Client: The target is a TetR family transcriptional regulator from Massilia, possibly just one domain of it.

Target sequence: AAPRPLMGRFVQQSLLDAAEQLFVEQGVSRTTLQHIATAAGVTRGAIYWHFDDKGALFNAMMDRATLPFECALCVMEQANVSDPLHDVRDFMLEIFRVTEQEPGPRRVFEIASLKVEFVDELDAVRERRSQSQQEWMMHVEGRIRLGLESGQVRAGVNPRTIALGLWATMDGMIRNWMFEPKAFGLMETGMHVIDTLLDGIRARPIA

Starting minibinder: MSRRERLRELLRHIERLREAGYRYFNARYRGEDAEDYKRARMDAKRDLSEFLRDSENRRVLFAYLRSR

Modelled complex:
């Protein structure tokens, strides 16, 4: 009983590693569970024991890569409300940093952004993206609304509109960076753009 | 609580969230009823958020994430 769960976890991680490599090299549509099993050096039976299909494997790959961001959202909910826009800024910059500097998450975000492209046979990607955006909207919109209530965000700002704009900006910057990573620094440029957008909604000092 | 006890509890929260997420997203993409899994995932996130109200638990989380 106990030895199988430990061995299964090591095999599962090897399968996810192989999948990431193959998805980067040839895309999600062209990669089968059998290709992944062969690349990982395991049997067909072993991979089906862990994953019913390619969508399930993709979801496990995403779960592994996005765990730091899910934890960061939980921390943001508990952050000091003295500057709620600071919390939004820190979260967005962490996404840029992880994407630019951490190889594992970087590969997975590249796959999700460039190698799937809403392939019809892989509805799992669409569902995951939609849910991530909804969670983003809920958390960020809430922080902006706190800023309005505290007077830190200027009157008249629409929290939902700004949250959507920040999402679109983040997504667009990451996608453009992925096409040509040497063209600009994602963290450096992202920080400047995000600071500009957030400065645009801060309440002005009363002089 | 000791730092070791805090880490053990953190890992329990993380595994619960991971398992619920896996089941939820797989049911959704297959067009299956995912409502119980959705609630389990929401509960896991809420409980993790409550756990992280303690600054020492947040420090343990940060150390764990950096060590991966």
């Amino acid at each position: 009983a106990a030895p199988r769960p430990l061995m299964g976890r090591f095999v599962q991680q090897s399968l996810l590693d192989a999948a990431e490599q193959l998805f980067v090299e040839q895309g999600v549509s062209r990669t089968t569970l059998q290709h992944i099993a062969t690349a990982a050096g395991v049997t067909r039976g072993a991979i089906y024991w862990h994953f019913d299909d390619k969508g399930a494997l993709f979801n496990a790959m995403m779960d592994r890569a996005t765990l730091p961001f899910e934890c960061a959202l939980c921390v943001m909910e508990q952050a000091n409300v003295s500057d709620p826009l600071h919390d939004v800024r820190d979260f967005m910059l962490e996404i840029f940093r992880v994407t630019e500097q951490e190889p594992g998450p970087r590969r997975v975000f590249e796959i999700a952004s460039l190698k799937v492209e809403f392939v019809d046979e892989l509805d799992a990607v669409r569902e995951r993206r939609s849910q991530s955006q909804q969670e983003w909207m809920m958390h960020v919109e809430g922080r902006i609304r706190l800023g309005l209530e505290s007077g830190q965000v200027r009157a008249g700002v629409n929290p939902r509109t700004i949250a959507l704009g920040l999402w679109a900006t983040m997504d667009g910057m990451i996608r453009n960076w992925m096409f040509e990573p040497k063209a600009f620094g994602l963290m450096e440029t992202g920080m400047h753009v995000i600071d500009t957008l957030l400065d645009g909604i801060r309440a002005r000092p009363i002089a | 609580m000791s730092r070791r006890e805090r880490l053990r509890e953190l890992l329990r929260h993380i595994e619960r969230l991971r398992e619920a997420g896996y089941r939820y997203f797989n049911a959704r993409y297959r067009g299956e009823d995912a409502e119980d899994y959705k609630r389990a995932r929401m509960d896991a996130k809420r409980d993790l958020s409550e756990f992280l109200r303690d600054s020492e638990n947040r420090r343990v989380l940060f150390a764990y994430l950096r060590s991966r």

How does the binder sit?

Consultant: All the structures and binding effects here are computed, not measured. The binder has three helices. On the first, Tyr22, Phe25 and Tyr29 lie against the target, while Arg28 and Arg30 pair with its acidic residues. The second runs along the target helix carrying Glu70, Cys74 and Gln78. On the third, Leu61 and Leu65 rest on the target's Cys71 and Pro68. Each mutant is compared with the parent, the best design so far.

Client: What about arginine 41 to tyrosine? Mutations are always in the binder, and this second-helix arginine forms salt bridges with the target's Glu70 and Glu135.

Consultant: That is predicted to impair binding, and the mutant has no reliable placement. Tyrosine is neutral, so it probably cannot satisfy those carboxylates as arginine does.

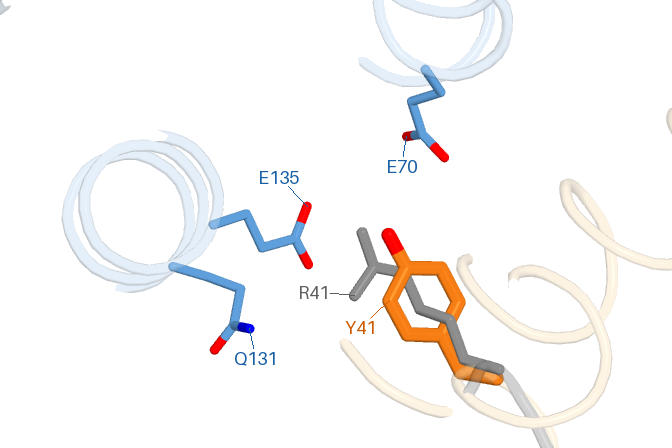
Arginine 41 to tyrosine, overlaid on the parent's pose near Glu70, Gln131 and Glu135, with the old side chain gray, the new one orange and target residues blue. Each close-up shows one of several predicted models, with close polar atoms joined by dashes; the text follows the consensus of the predictions, so the two can differ.

Client: And arginine 41 to asparagine with leucine 52 to lysine? Leu52, on the same helix, grazes the target's Cys71, Cys74 and Val75.

Consultant: The pair comes out far behind in the prediction, with its position uncertain. Losing the salt bridges and putting a charge beside a nonpolar patch could both contribute.

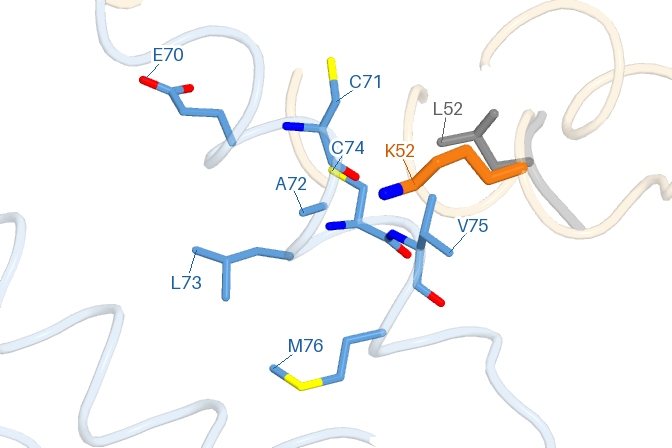
Leucine 52 to lysine, overlaid on the parent's pose near target Cys71, Cys74 and Val75.

Client: Serine 49 to methionine? This second-helix serine hydrogen-bonds to the target's Glu77 and lies against Gln78.

Consultant: It is expected to hurt. No dependable pose emerges, but methionine may be too bulky for this polar spot.

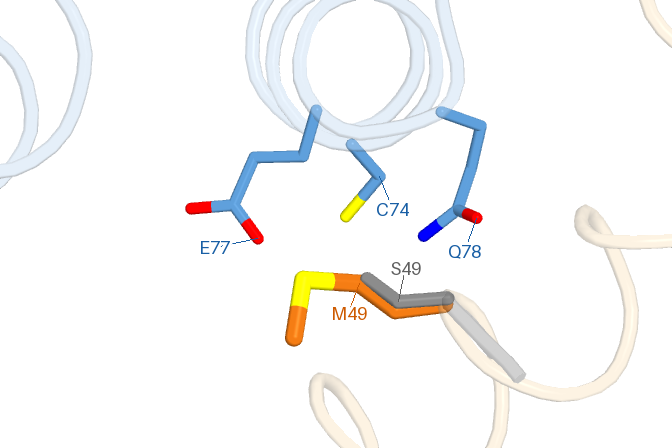
Serine 49 to methionine, with target Cys74, Glu77 and Gln78.

Client: What if arginine 41 goes to leucine, between those same target glutamates?

Consultant: The mutant falls far behind in the prediction and cannot be placed with confidence. Leucine offers neither charge nor hydrogen bonds, which strengthens the inference that this acidic site wants a positive partner.

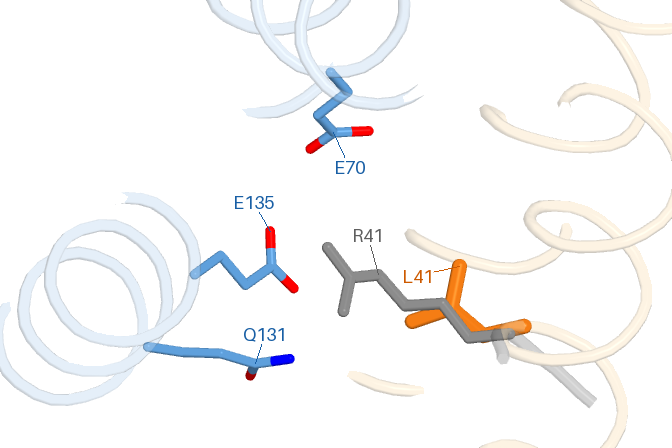
Arginine 41 to leucine, with target Glu70, Gln131 and Glu135.

Client: Isoleucine 14 to arginine? It sits on the first helix, against the target's Leu67.

Consultant: This is predicted to impair binding, and the binder sits differently. Arg14 touches Leu67, hydrogen-bonds to the backbone of target Asp63 and forms a salt bridge with Glu70. Those gains apparently do not make up for disturbing the original fit.

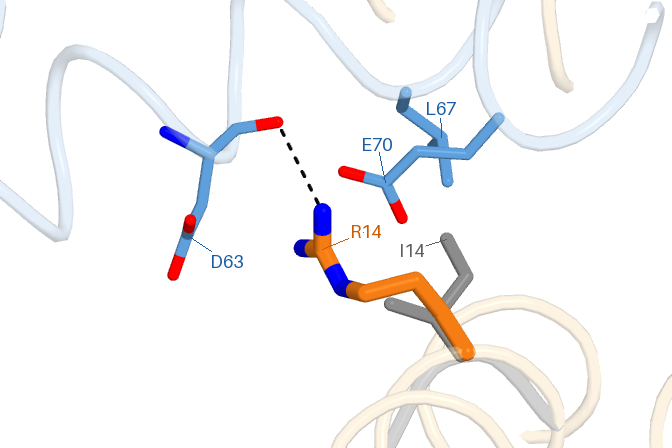
Isoleucine 14 to arginine, with the parent overlaid on the new pose near target Asp63, Leu67 and Glu70.

Client: Arginine 30 to asparagine? On the first helix, it pairs with Asp52 and Asp53 in a target loop.

Consultant: Expect it to hurt. Asn30 keeps no lasting contact, probably because it lacks the reach and charge to engage the aspartates.

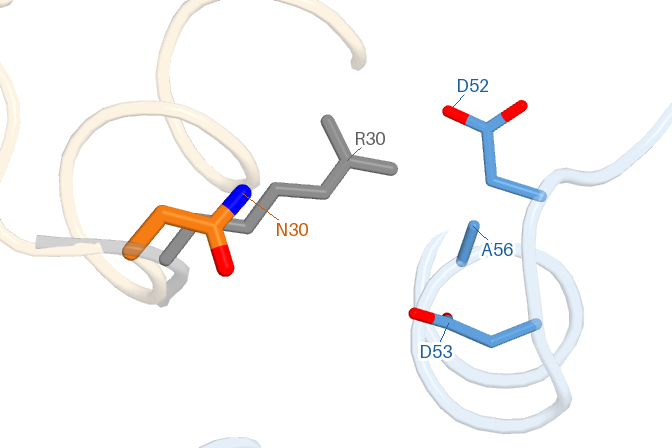
Arginine 30 to asparagine, with target Asp52, Asp53 and Ala56.

Client: Arginine 18 to methionine? That first-helix arginine only brushes the target's Asp63.

Consultant: This is predicted to improve binding, and it becomes the parent. Met18 settles against the target's Asp63, Arg64 and Leu67. A flexible, uncharged chain likely covers Leu67 better and avoids repulsion from Arg64.

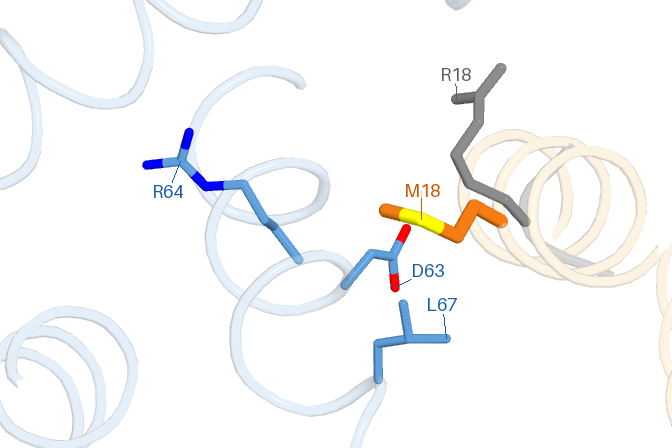
Arginine 18 to methionine, with target Asp63, Arg64 and Leu67.

Client: Phenylalanine 25 to glutamine, together with arginine 53 to glutamate? Phe25 presses on the target's Asn59, Arg128 and Gln131, and Arg53, on the second helix, hydrogen-bonds to Gln78.

Consultant: Together they are expected to hurt badly. Gln25 still touches Asn59 and Arg128 and hydrogen-bonds to Gln131, while Glu53 touches Gln78 without the hydrogen bond. The binder's Tyr24, Tyr29 and Arg68 also lose contacts. Removing the ring may loosen the fit, but the two effects cannot be separated.

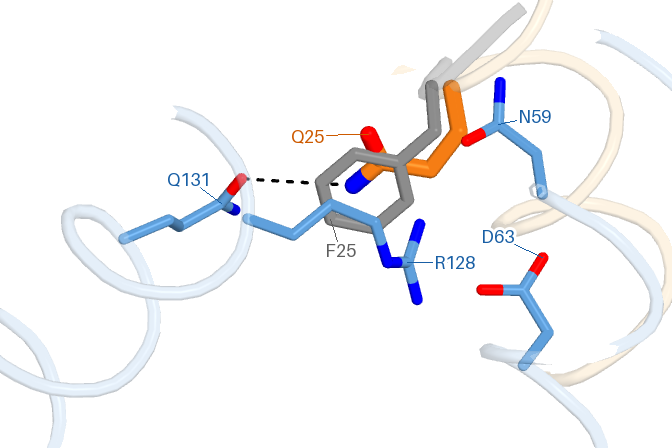
Phenylalanine 25 to glutamine, with target Asn59, Arg128 and Gln131.

Client: Leucine 17 to serine plus leucine 65 to serine? Leu17, on the first helix, hardly meets the target's Glu70, and Leu65 rests on Pro68.

Consultant: The predicted binding is greatly impaired, with no trustworthy pose. Serine removes much of the hydrophobic surface at both positions, so either could be responsible.

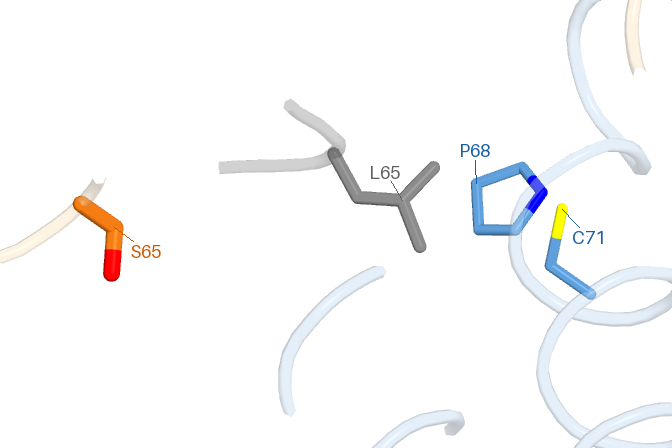
Leucine 65 to serine, overlaid on the parent's pose near target Pro68 and Cys71.

Client: And leucine 17 to glutamine alone, at that glancing contact with Glu70?

Consultant: It comes out far behind in the prediction, again without a settled placement. So slight a target contact does not explain that. Perhaps Leu17 supports the binder's own fold, which polar replacements would weaken.

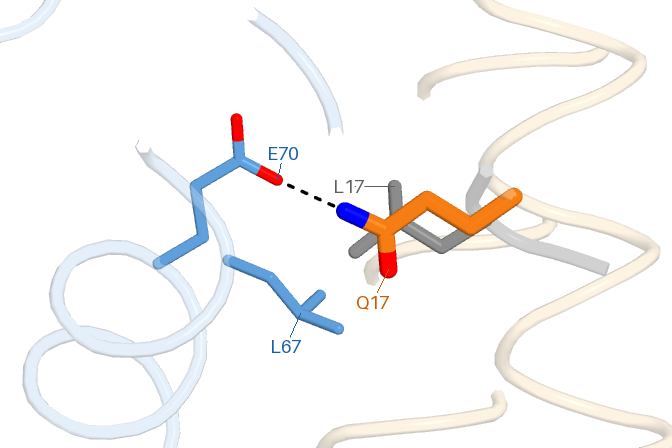
Leucine 17 to glutamine, with target Leu67 and Glu70.

Client: Arginine 28 to histidine with arginine 41 to histidine? Arg28 forms a salt bridge with the target's Glu127, and Arg41 with Glu70 and Glu135.

Consultant: The combination is expected to hurt. His28 hydrogen-bonds to Glu127, which the binder's Tyr24 and Phe25 now also reach, though Tyr24 lets go of Gln131. His41 merely skims Gln131. Given the other replacements at 41, I suspect that position, although this mutant does not isolate it.

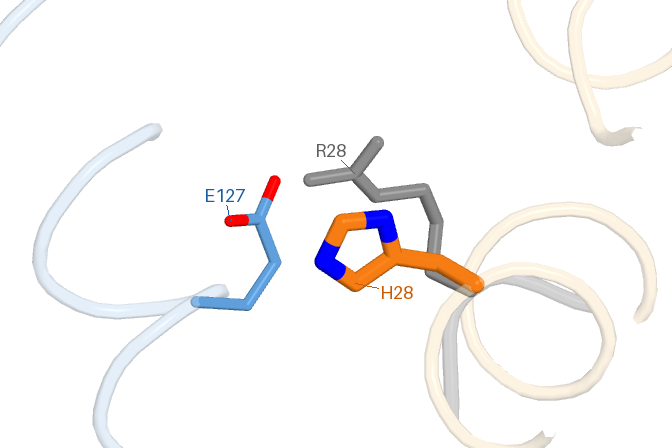
Arginine 28 to histidine, with target Glu127.

Client: Lysine 45 to glutamate? In the parent, this second-helix lysine also pairs with the target's Glu70 and Glu135.

Consultant: The prediction puts it behind. Glu45 brings a negative charge close to both glutamates, so repulsion is the likely cause. The binder's Ser49 also slips off Gln78.

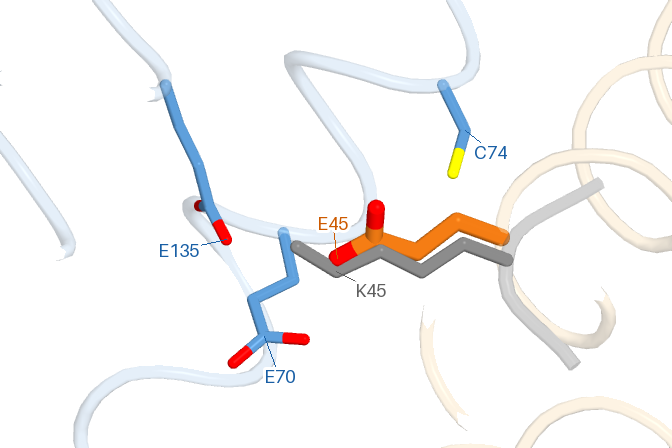
Lysine 45 to glutamate, with target Glu70, Cys74 and Glu135.

Client: Serine 55 to proline and glutamate 56 to isoleucine? Both are on the third helix, with no persistent target contact.

Consultant: Predicted binding is essentially unchanged, so the parent stays. Neither new residue engages the target, which probably explains the tolerance, though Ser49 again leaves Gln78.

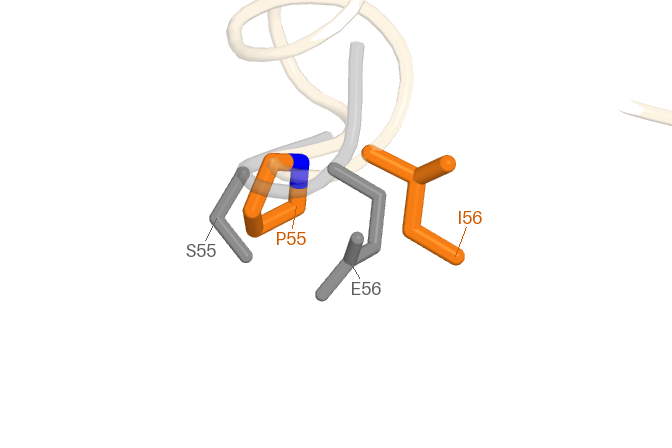
Serine 55 to proline and glutamate 56 to isoleucine, with no target residue near enough to draw.

Client: What about lysine 45 to phenylalanine, at that same pairing with Glu70 and Glu135?

Consultant: It is expected to help, and this mutant is the new parent. The ring packs against the target's Leu73, Cys74, Glu77 and His139. That packing seems to outweigh both the lysine's salt bridges and the hydrogen bond from Ser49 to Glu77, which also goes. Arg41 remains to serve the glutamates.

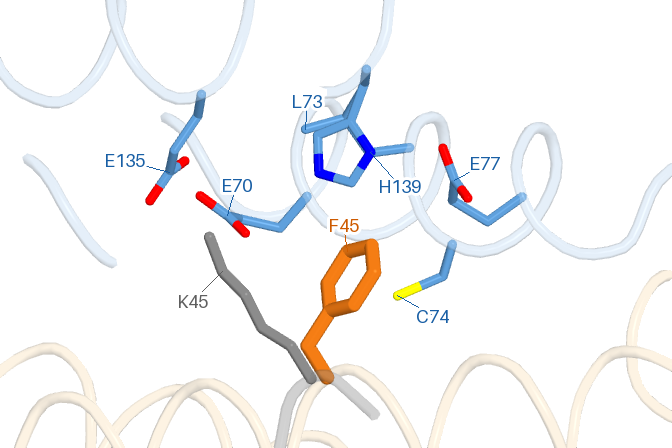
Lysine 45 to phenylalanine, with target Glu70, Leu73, Cys74, Glu77, Glu135 and His139.

Client: Arginine 28 to glutamine with phenylalanine 62 to tyrosine? Arg28 pairs with the target's Glu127, and Phe62, on the third helix, just grazes Val75.

Consultant: They come out ahead in the prediction, and both are carried forward. Gln28 only brushes Glu127 and Gln131, and Tyr62 still grazes Val75. The binder's Tyr29 gains a hydrogen bond to the backbone of target Ala56, while Phe25 leaves Asn59, and Ser49 and Arg53 no longer pack against Gln78. These contacts do not clearly explain the gain, and neither mutation can take the credit alone.

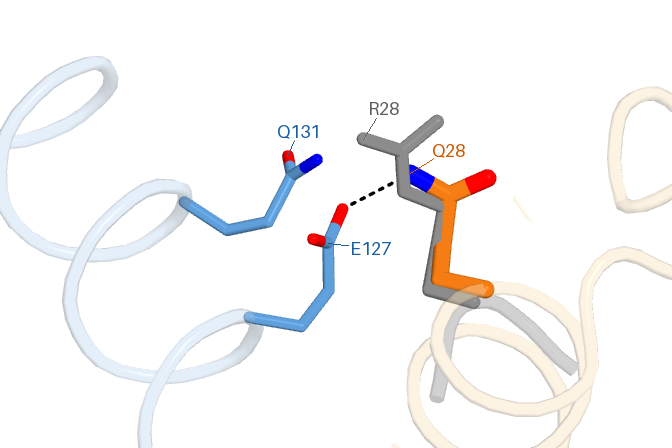
Arginine 28 to glutamine, with target Glu127 and Gln131.

Client: Phenylalanine 25 to aspartate? The ring now lies against the target's Arg128 and Gln131.

Consultant: That is predicted to impair binding severely, leaving no credible pose. Even with an arginine nearby, a short acid seems a poor substitute for a broad ring, consistent with the earlier mutant containing Gln25.

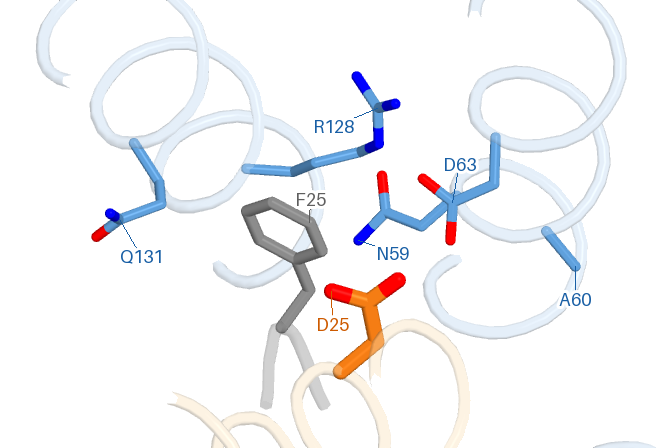
Phenylalanine 25 to aspartate, with target Asn59, Arg128 and Gln131.

Client: Which design is best overall?

Consultant: The one combining arginine 18 to methionine, arginine 28 to glutamine, lysine 45 to phenylalanine and phenylalanine 62 to tyrosine. It comes out far ahead of the start in the prediction, with a confidently modelled interface.

Its sequence: MSRRERLRELLRHIERLMEAGYRYFNAQYRGEDAEDYKRARMDAFRDLSEFLRDSENRRVLYAYLRSR

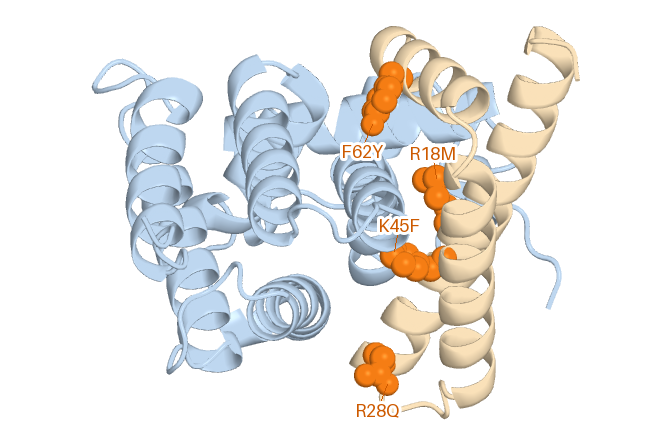
The final complex, with the target pale blue, the binder pale orange and side chains that differ from the start as orange spheres.

Client: So what does this target want from a binder?

Consultant: The predictions favor hydrophobic packing alongside well-placed positive charges. That means nonpolar side chains at binder positions 14 and 18 over the target's Leu67, and aromatic rings at 25 against Arg128 and Gln131 and at 45 against Leu73, Cys74 and His139. Arginine is favored at 41 for the target's Glu70 and Glu135, and at 30 for its acidic loop around Asp53, whereas the salt bridge from 28 appears dispensable.

The binder's Tyr22, Tyr24, Asn26 and Tyr29 add packing and hydrogen bonds, and its Leu48, Leu61 and Leu65 cover the target's Cys74, Cys71 and Pro68, though none was changed on its own.

The predictions argue against acids at 25 or 45, arginine at 14, methionine in place of the small Ser49, and removing the charge at 30 or 41. They also favor keeping leucine at 17 over a polar residue, however little of the target it touches.